Side-chain swaps in a minibinder against a Cro/CI family regulator

The target was a Cro/CI family transcriptional regulator from Pseudomonadaceae, possibly a single domain of the full protein. Its modelled binding site spanned helical surface and an adjoining loop, with tyrosines set among positively charged side chains.

Target sequence: MNLHDYIKPLEKRDLESFAARCGTTVGQLKQVAYGYRRPGAALAISIERETTGQVICEDMRPDIDWAYLRNSKATKSAA

Starting binder, 72 residues: SREEEIREIKQRIRKVISRKKRLIRRIKQLEQQNQQQGGNQQIQDEIDSLKDQAKDAYIFIVQLIQELRALQ

The two are predicted to dock like this:
């Protein structure tokens, strides 16, 4: 699911709450969702967290090696 | 730098204007389709969604122009 699809059905109050939980504004969030602005890594992580994984960092920031970051703990834990 | 900020804002304005023009063309196509088919709620919902995006695009353009003027 992409960010635009996630926020599209949200009522104004819920969208404002979601943006605040991500540490951003509704305007910035919409610019990211519409493709006018690329989110920073921190915002991408916040969006993934607050959507409970429905919108993922790999789709928002494919330039960052998320697989490496995610596997660091799993690799150490699996030893 | 201030000059890099100006370039980025100008590029973003061009991108939003281009997207707004595409939105308006798509809205007109869907309105014509909906009229020809006697009205369809799914088509009308898509039209309403695109109109909301066009309204947001207008707001973003105004805000970006204000930011650009503040730098110049």
């Amino acid at each position: 699911m992409n960010l635009h699809d996630y926020i599209k059905p949200l009522e104004k109050r819920d969208l404002e709450s979601f943006a605040a939980r991500c540490g951003t504004t509704v305007g910035q969030l919409k610019q990211v969702a519409y493709g006018y602005r690329r989110p920073g890594a921190a915002l991408a992580i916040s969006i993934e967290r607050e959507t409970t994984g429905q919108v993922i960092c790999e789709d928002m920031r494919p330039d960052i090696d998320w697989a490496y970051l995610r596997n660091s703990k799993a690799t150490k834990s699996a030893a | 730098s201030r000059e890099e900020e100006i370039r980025e804002i100008k590029q973003r304005i061009r991108k939003v204007i281009s997207r707004k023009k595409r939105l308006i063309r798509r809205i007109k196509q869907l309105e014509q389709q909906n009229q020809q088919q006697g009205g369809n709620q799914q088509i009308q919902d898509e039209i309403d969604s695109l109109k909301d995006q066009a309204k947001d695009a207008y707001i973003f353009i105004v805000q970006l122009i204000q930011e650009l003027r503040a730098l110049q």

All structures and outcomes described here were computed from models of the interface, and none was measured.

In the starting model, K15, V16 and R19 of the binder's first helix lay against target Y36. From the second helix, Q53, D56 and F60 met target Y34, and S49 hydrogen-bonded to target K8. Each variant was built on and compared with the template, the best design up to that point.

R19M/D56Q/A57I was predicted to bind more weakly. The swaps removed the arginine that hydrogen-bonded to the backbone of target Y34 and the charge that paired with target K30, and added bulk beside target Y36. The variant could not be placed reliably, so the cause remained unclear.

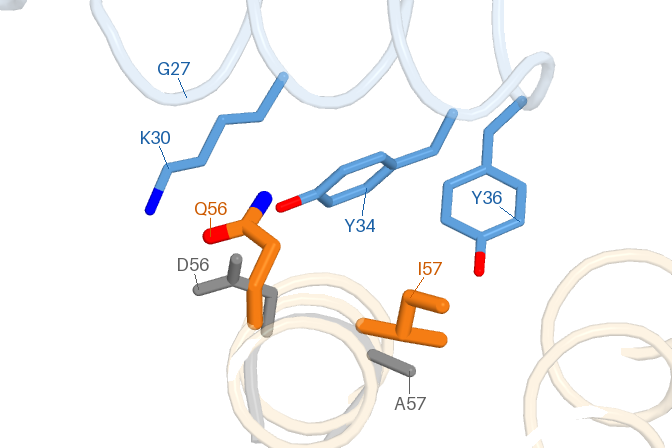
D56Q and A57I laid onto the template's pose near target K30, Y34 and Y36, with old side chains gray, new ones orange and target residues blue. Here and below, any dashes link polar atoms that lie close in one sampled model; a bond that most other predictions lack is treated as absent in the text.

R12D/V16K/F60M was predicted to impair binding greatly. Binder R12 had sat near the like charge of target R37, V16 against target Y36, and F60 across target K30, Q31, Y34 and Y36. No dependable pose emerged, but disturbing the nonpolar contacts may have outweighed any relief of repulsion.

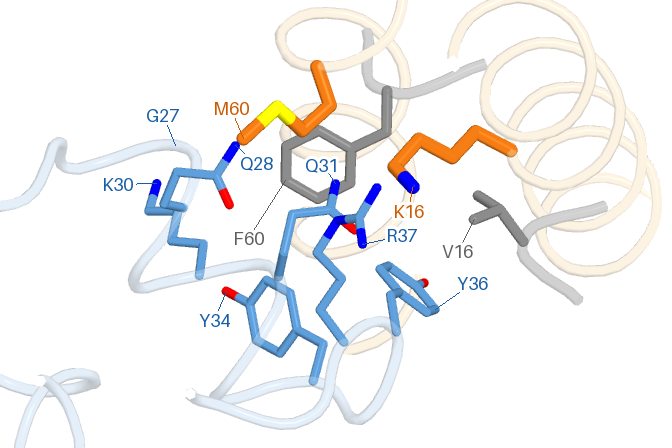
F60M and V16K with target K30, Q31, Y34, Y36 and R37.

For Q53N/D56E/F60Y, the prediction was much weaker binding. Each swap was chemically conservative, yet each altered the reach or polarity of a side chain touching target Y34. The binder's placement became uncertain, and no single swap could be blamed.

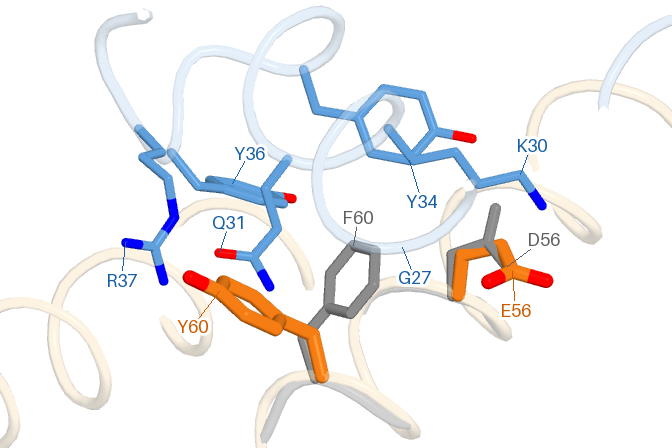
F60Y and D56E laid onto the template's pose beside target K30, Q31, Y34 and Y36.

K20A/L23R/D56I/A57G was predicted to bind far more tightly and became the template. The binder shifted, and I56 lay against target K30, Q31, Y34 and Y36. Binder D52 took over the former roles of D56, a salt bridge to target K30 and a hydrogen bond to Y34. R23 gained a hydrogen bond to target Y36, G57 only grazed that ring, and position 20 still had no steady contact. The shift also separated binder R12 from target R37, while binder K15 lost its hydrogen bond to the target G35 backbone and F60 left target K30. Adding a nonpolar centre while keeping the salt bridge plausibly helped, although the swaps were not separated here.

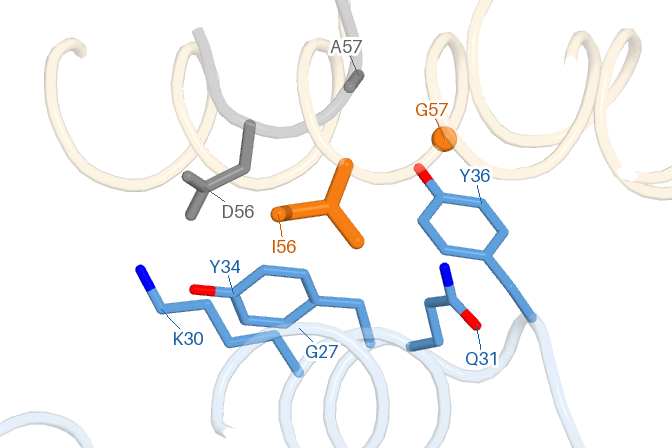
D56I and A57G with target K30, Q31, Y34 and Y36.

G57Y was predicted to impair binding severely. Glycine had brought the second helix just within reach of target Y36, and with tyrosine there no reliable complex was found. The ring probably had no room.

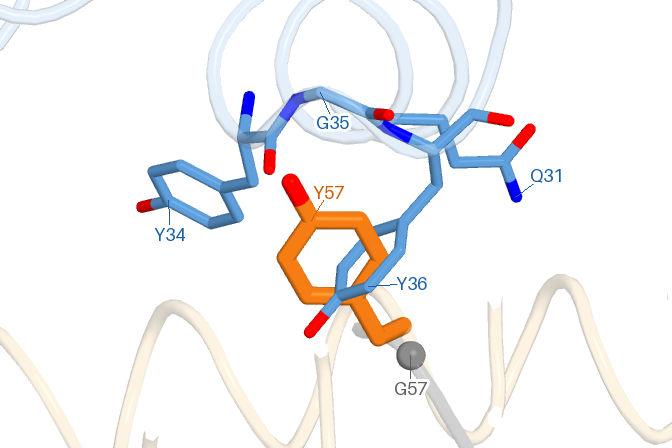
G57Y laid onto the template's pose near target Q31, Y34, G35 and Y36.

G57M was predicted to bind much more weakly, also without a settled pose. Methionine is flexible and unbranched, so the difficulty beside target Y36 seemed to be side-chain volume more than ring rigidity.

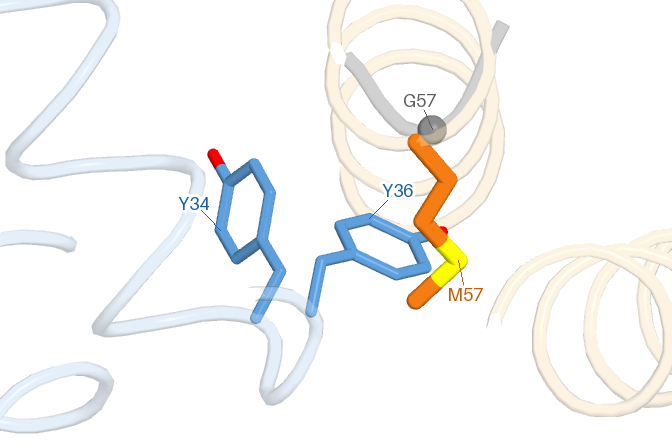
G57M laid onto the template's pose beside target Y34 and Y36.

With S49K, predicted binding was far weaker. In the template, this second-helix serine only brushed target H4 and K8. The lysine put a positive charge close to K8, making repulsion the likely explanation.

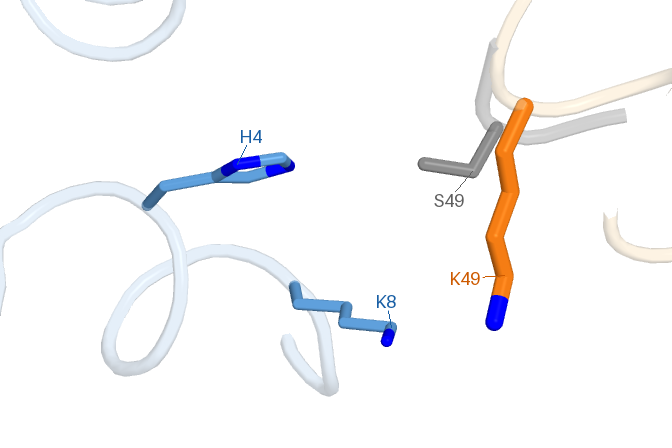
S49K with target H4 and K8.

R23L/I56A/G57A/Q63R was predicted to impair binding greatly. The hydrogen bonds from binder R23 to target Y36 and from Q63 to target Q31 disappeared, and the binder adopted a different pose. A56 now met target W66, A57 skimmed target L69, and R63 lay near the like charge of target R49. Together the swaps appeared to have undone the fit to the original site.

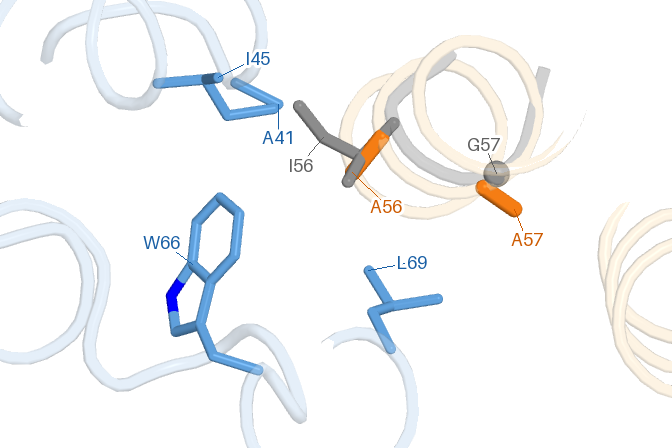
I56A and G57A, with the old binder laid onto the new pose, near target A41, I45, W66 and L69.

I56A alone was predicted to bind far more weakly. Alanine still touched target Y34 and Y36 but no longer reached K30 or Q31, and the pose shifted. This single swap suggested that the bulk of isoleucine was needed to fill the space among those residues.

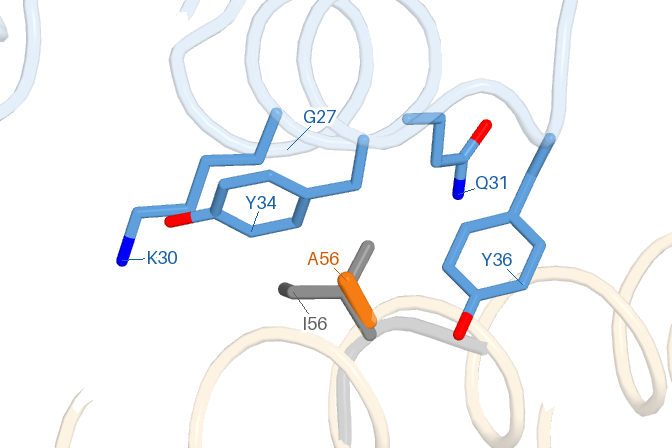
I56A with target K30, Q31, Y34 and Y36.

R19Q/R23L/R26K/I56G was predicted to impair binding. Q19 stayed against target Y36 but lacked the arginine's hydrogen bond to the G35 backbone, L23 lost the bond to Y36, and position 26 remained out of steady contact. G56 gave up the isoleucine's packing. New hydrogen bonds ran from the backbones of binder G56 and G57 to target Q31 and Y36, respectively, and binder E46 paired with target K8, but these polar gains apparently fell short of compensating.

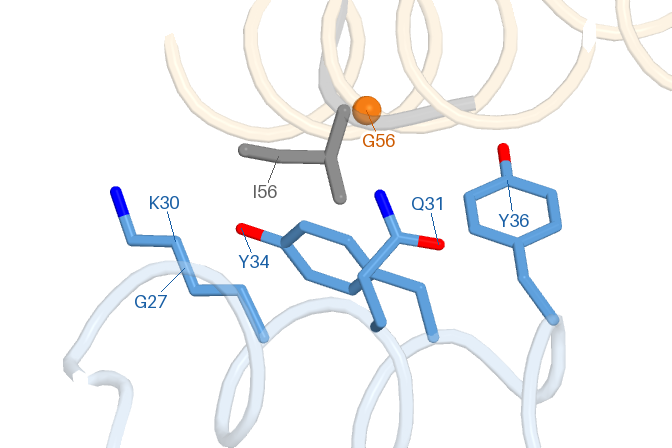
I56G with target K30, Q31, Y34 and Y36.

The G57W variant was predicted to bind much more weakly. With the largest side chain replacing glycine next to target Y36, the model gave no trustworthy arrangement. As with tyrosine and methionine, crowding was the simplest reading.

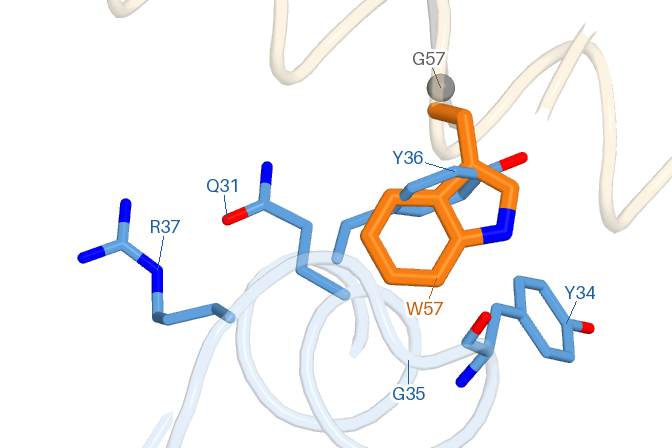
G57W laid onto the template's pose near target Y34, G35, Y36 and R37.

For R19I/A20I/D52V/A54Y, weaker binding was predicted. V52 lost the aspartate's salt bridge to target K30 and hydrogen bond to Y34, while I19 kept contact with target Y36 but lost the bond to the G35 backbone. I20 and Y54 hardly reached Y36. The added hydrophobic surface thus seemed to offer little in return for the polar contacts removed.

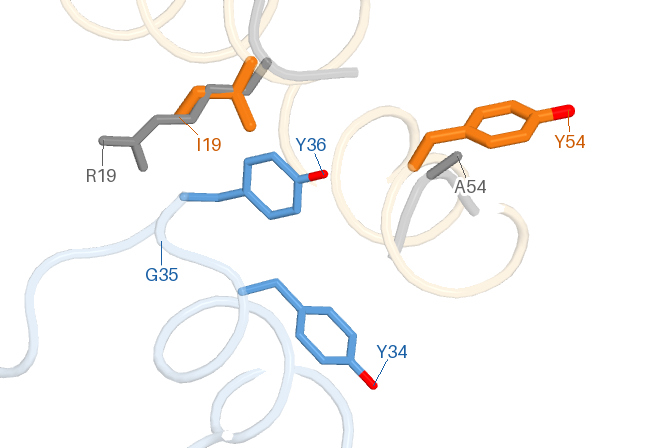
R19I and A54Y with target Y34, G35 and Y36.

S49D was predicted to improve binding and was carried forward. Where serine had made only glancing contact, aspartate hydrogen-bonded to target H4 and lay against K8 in a salt bridge, although binder R19 lost its packing against target Y36. The opposite outcomes of lysine and aspartate pointed to charge complementarity at this position.

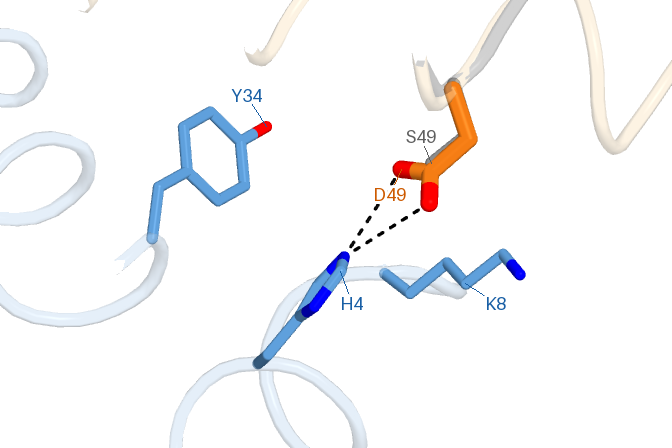
S49D with target H4, K8 and Y34.

R23L/N40S/D45E was predicted to bind more tightly, and all three swaps entered the template. R23 had hydrogen-bonded to target Y36 and the Y34 backbone, whereas leucine only brushed Y36. Binder positions 40, in the loop, and 45, in the second helix, had no steady target contact before or after. Binder R19 settled back against target Y36 but lost its bond to the G35 backbone, and D49 lost its salt bridge to target K8. These contacts did not readily explain the gain.

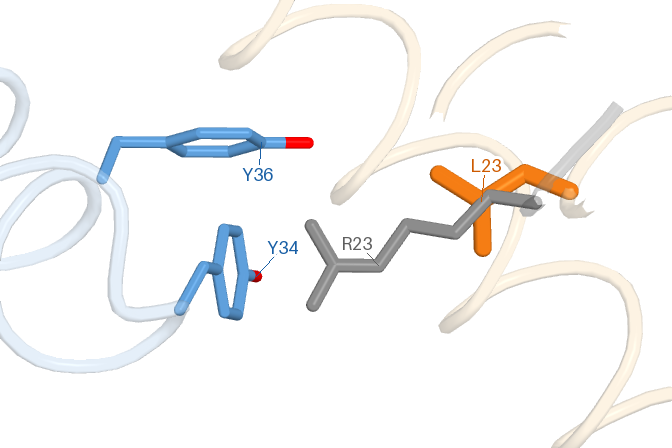
R23L with target Y34 and Y36.

R19Y was predicted to impair binding sharply. Tyrosine kept the contact with target Y36 but lacked the arginine's hydrogen bond to the Y34 backbone, and binder Q53 lost contact with target H4. A bulky, rigid ring may have fitted poorly against the target loop.

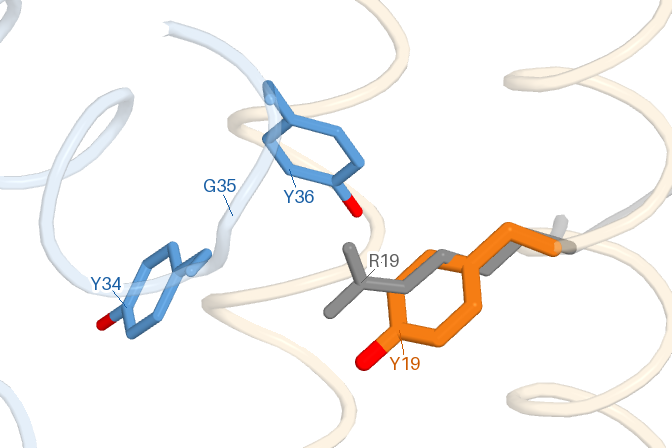
R19Y with target Y34, G35 and Y36.

F60N left predicted binding about the same, and the template kept F60. Phenylalanine had rested against target Q31, Y36 and R37, while asparagine touched Y36 and hydrogen-bonded to Q31. The new polar contact may have offset the lost packing.

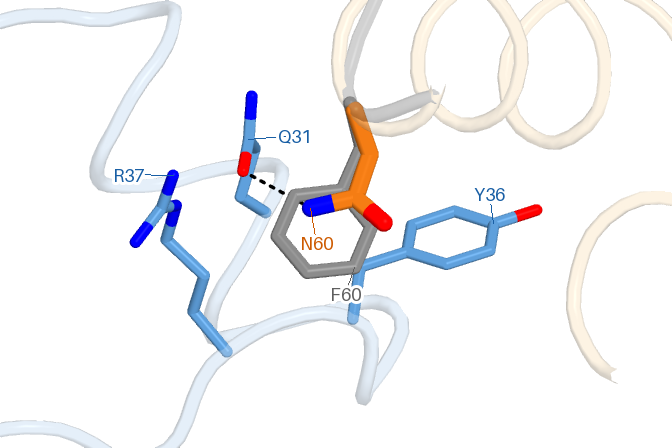
F60N with target Q31, Y36 and R37.

S1N/R19E/Q63R was predicted to bind more weakly. Binder Q63 had hydrogen-bonded to target Q31 and R37, and arginine instead brought a like charge near R37. E19 lost the bond to the target Y34 backbone and most contact with Y36, while position 1 stayed clear of the target. Either interface swap could have been responsible.

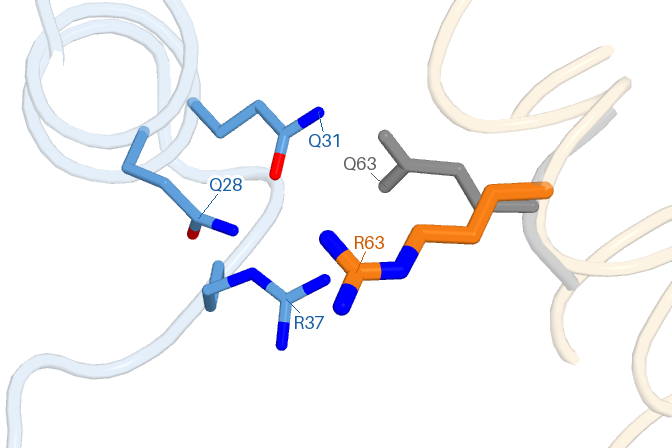
Q63R with target Q28, Q31 and R37.

With R19Q, predicted binding was essentially unchanged, and the template was retained. Glutamine lay against target Y36 without bonding to the Y34 backbone. That hydrogen bond therefore seemed dispensable, and its loss alone was unlikely to explain the effect of R19Y.

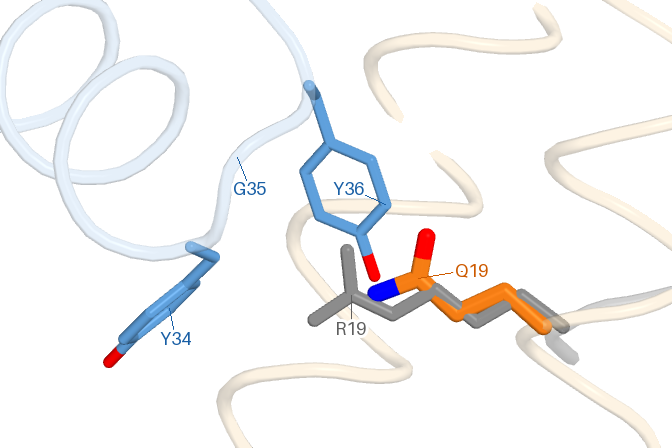
R19Q with target Y34, G35 and Y36.

The best design overall carried K20A/N40S/D45E/S49D/D56I/G57 in place of the starting residues, with position 23 back at its original leucine. It had a confidently modelled interface and was predicted to bind far more tightly than the starting binder.

Final sequence: SREEEIREIKQRIRKVISRAKRLIRRIKQLEQQNQQQGGSQQIQEEIDDLKDQAKIGYIFIVQLIQELRALQ

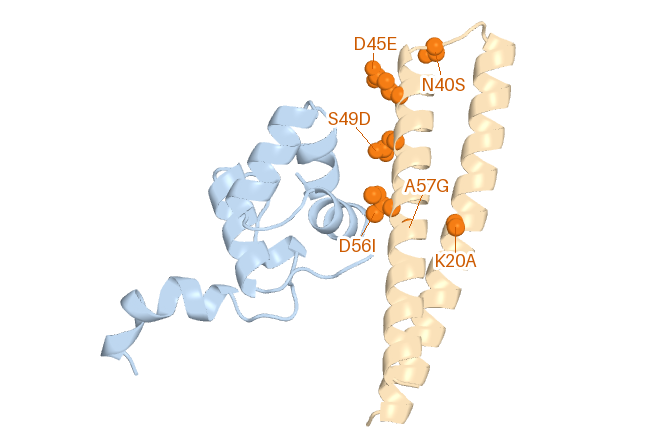
The whole final complex, with the target pale blue, the binder pale orange and side chains that differ from the start as orange spheres.

The predictions favored a binder centred on target Y34 and Y36, with a substantial nonpolar side chain, isoleucine, at binder position 56 and a minimal residue, glycine, at 57. Around that centre they favored acidic or neutral polar partners for a basic surface: binder D49 at target H4 and K8, D52 at target K30 and Y34, and Q63 at target Q31 and R37. Of these, only position 49 was tested alone. Binder V16 and Q53 added contacts with the tyrosines, position 19 accepted a flexible arginine or glutamine against target Y36, and position 60 accepted phenylalanine or asparagine. The predictions disfavored shrinking position 56, bulk at 57, tyrosine at 19, and positive charge facing target K8 or, less certainly, R37.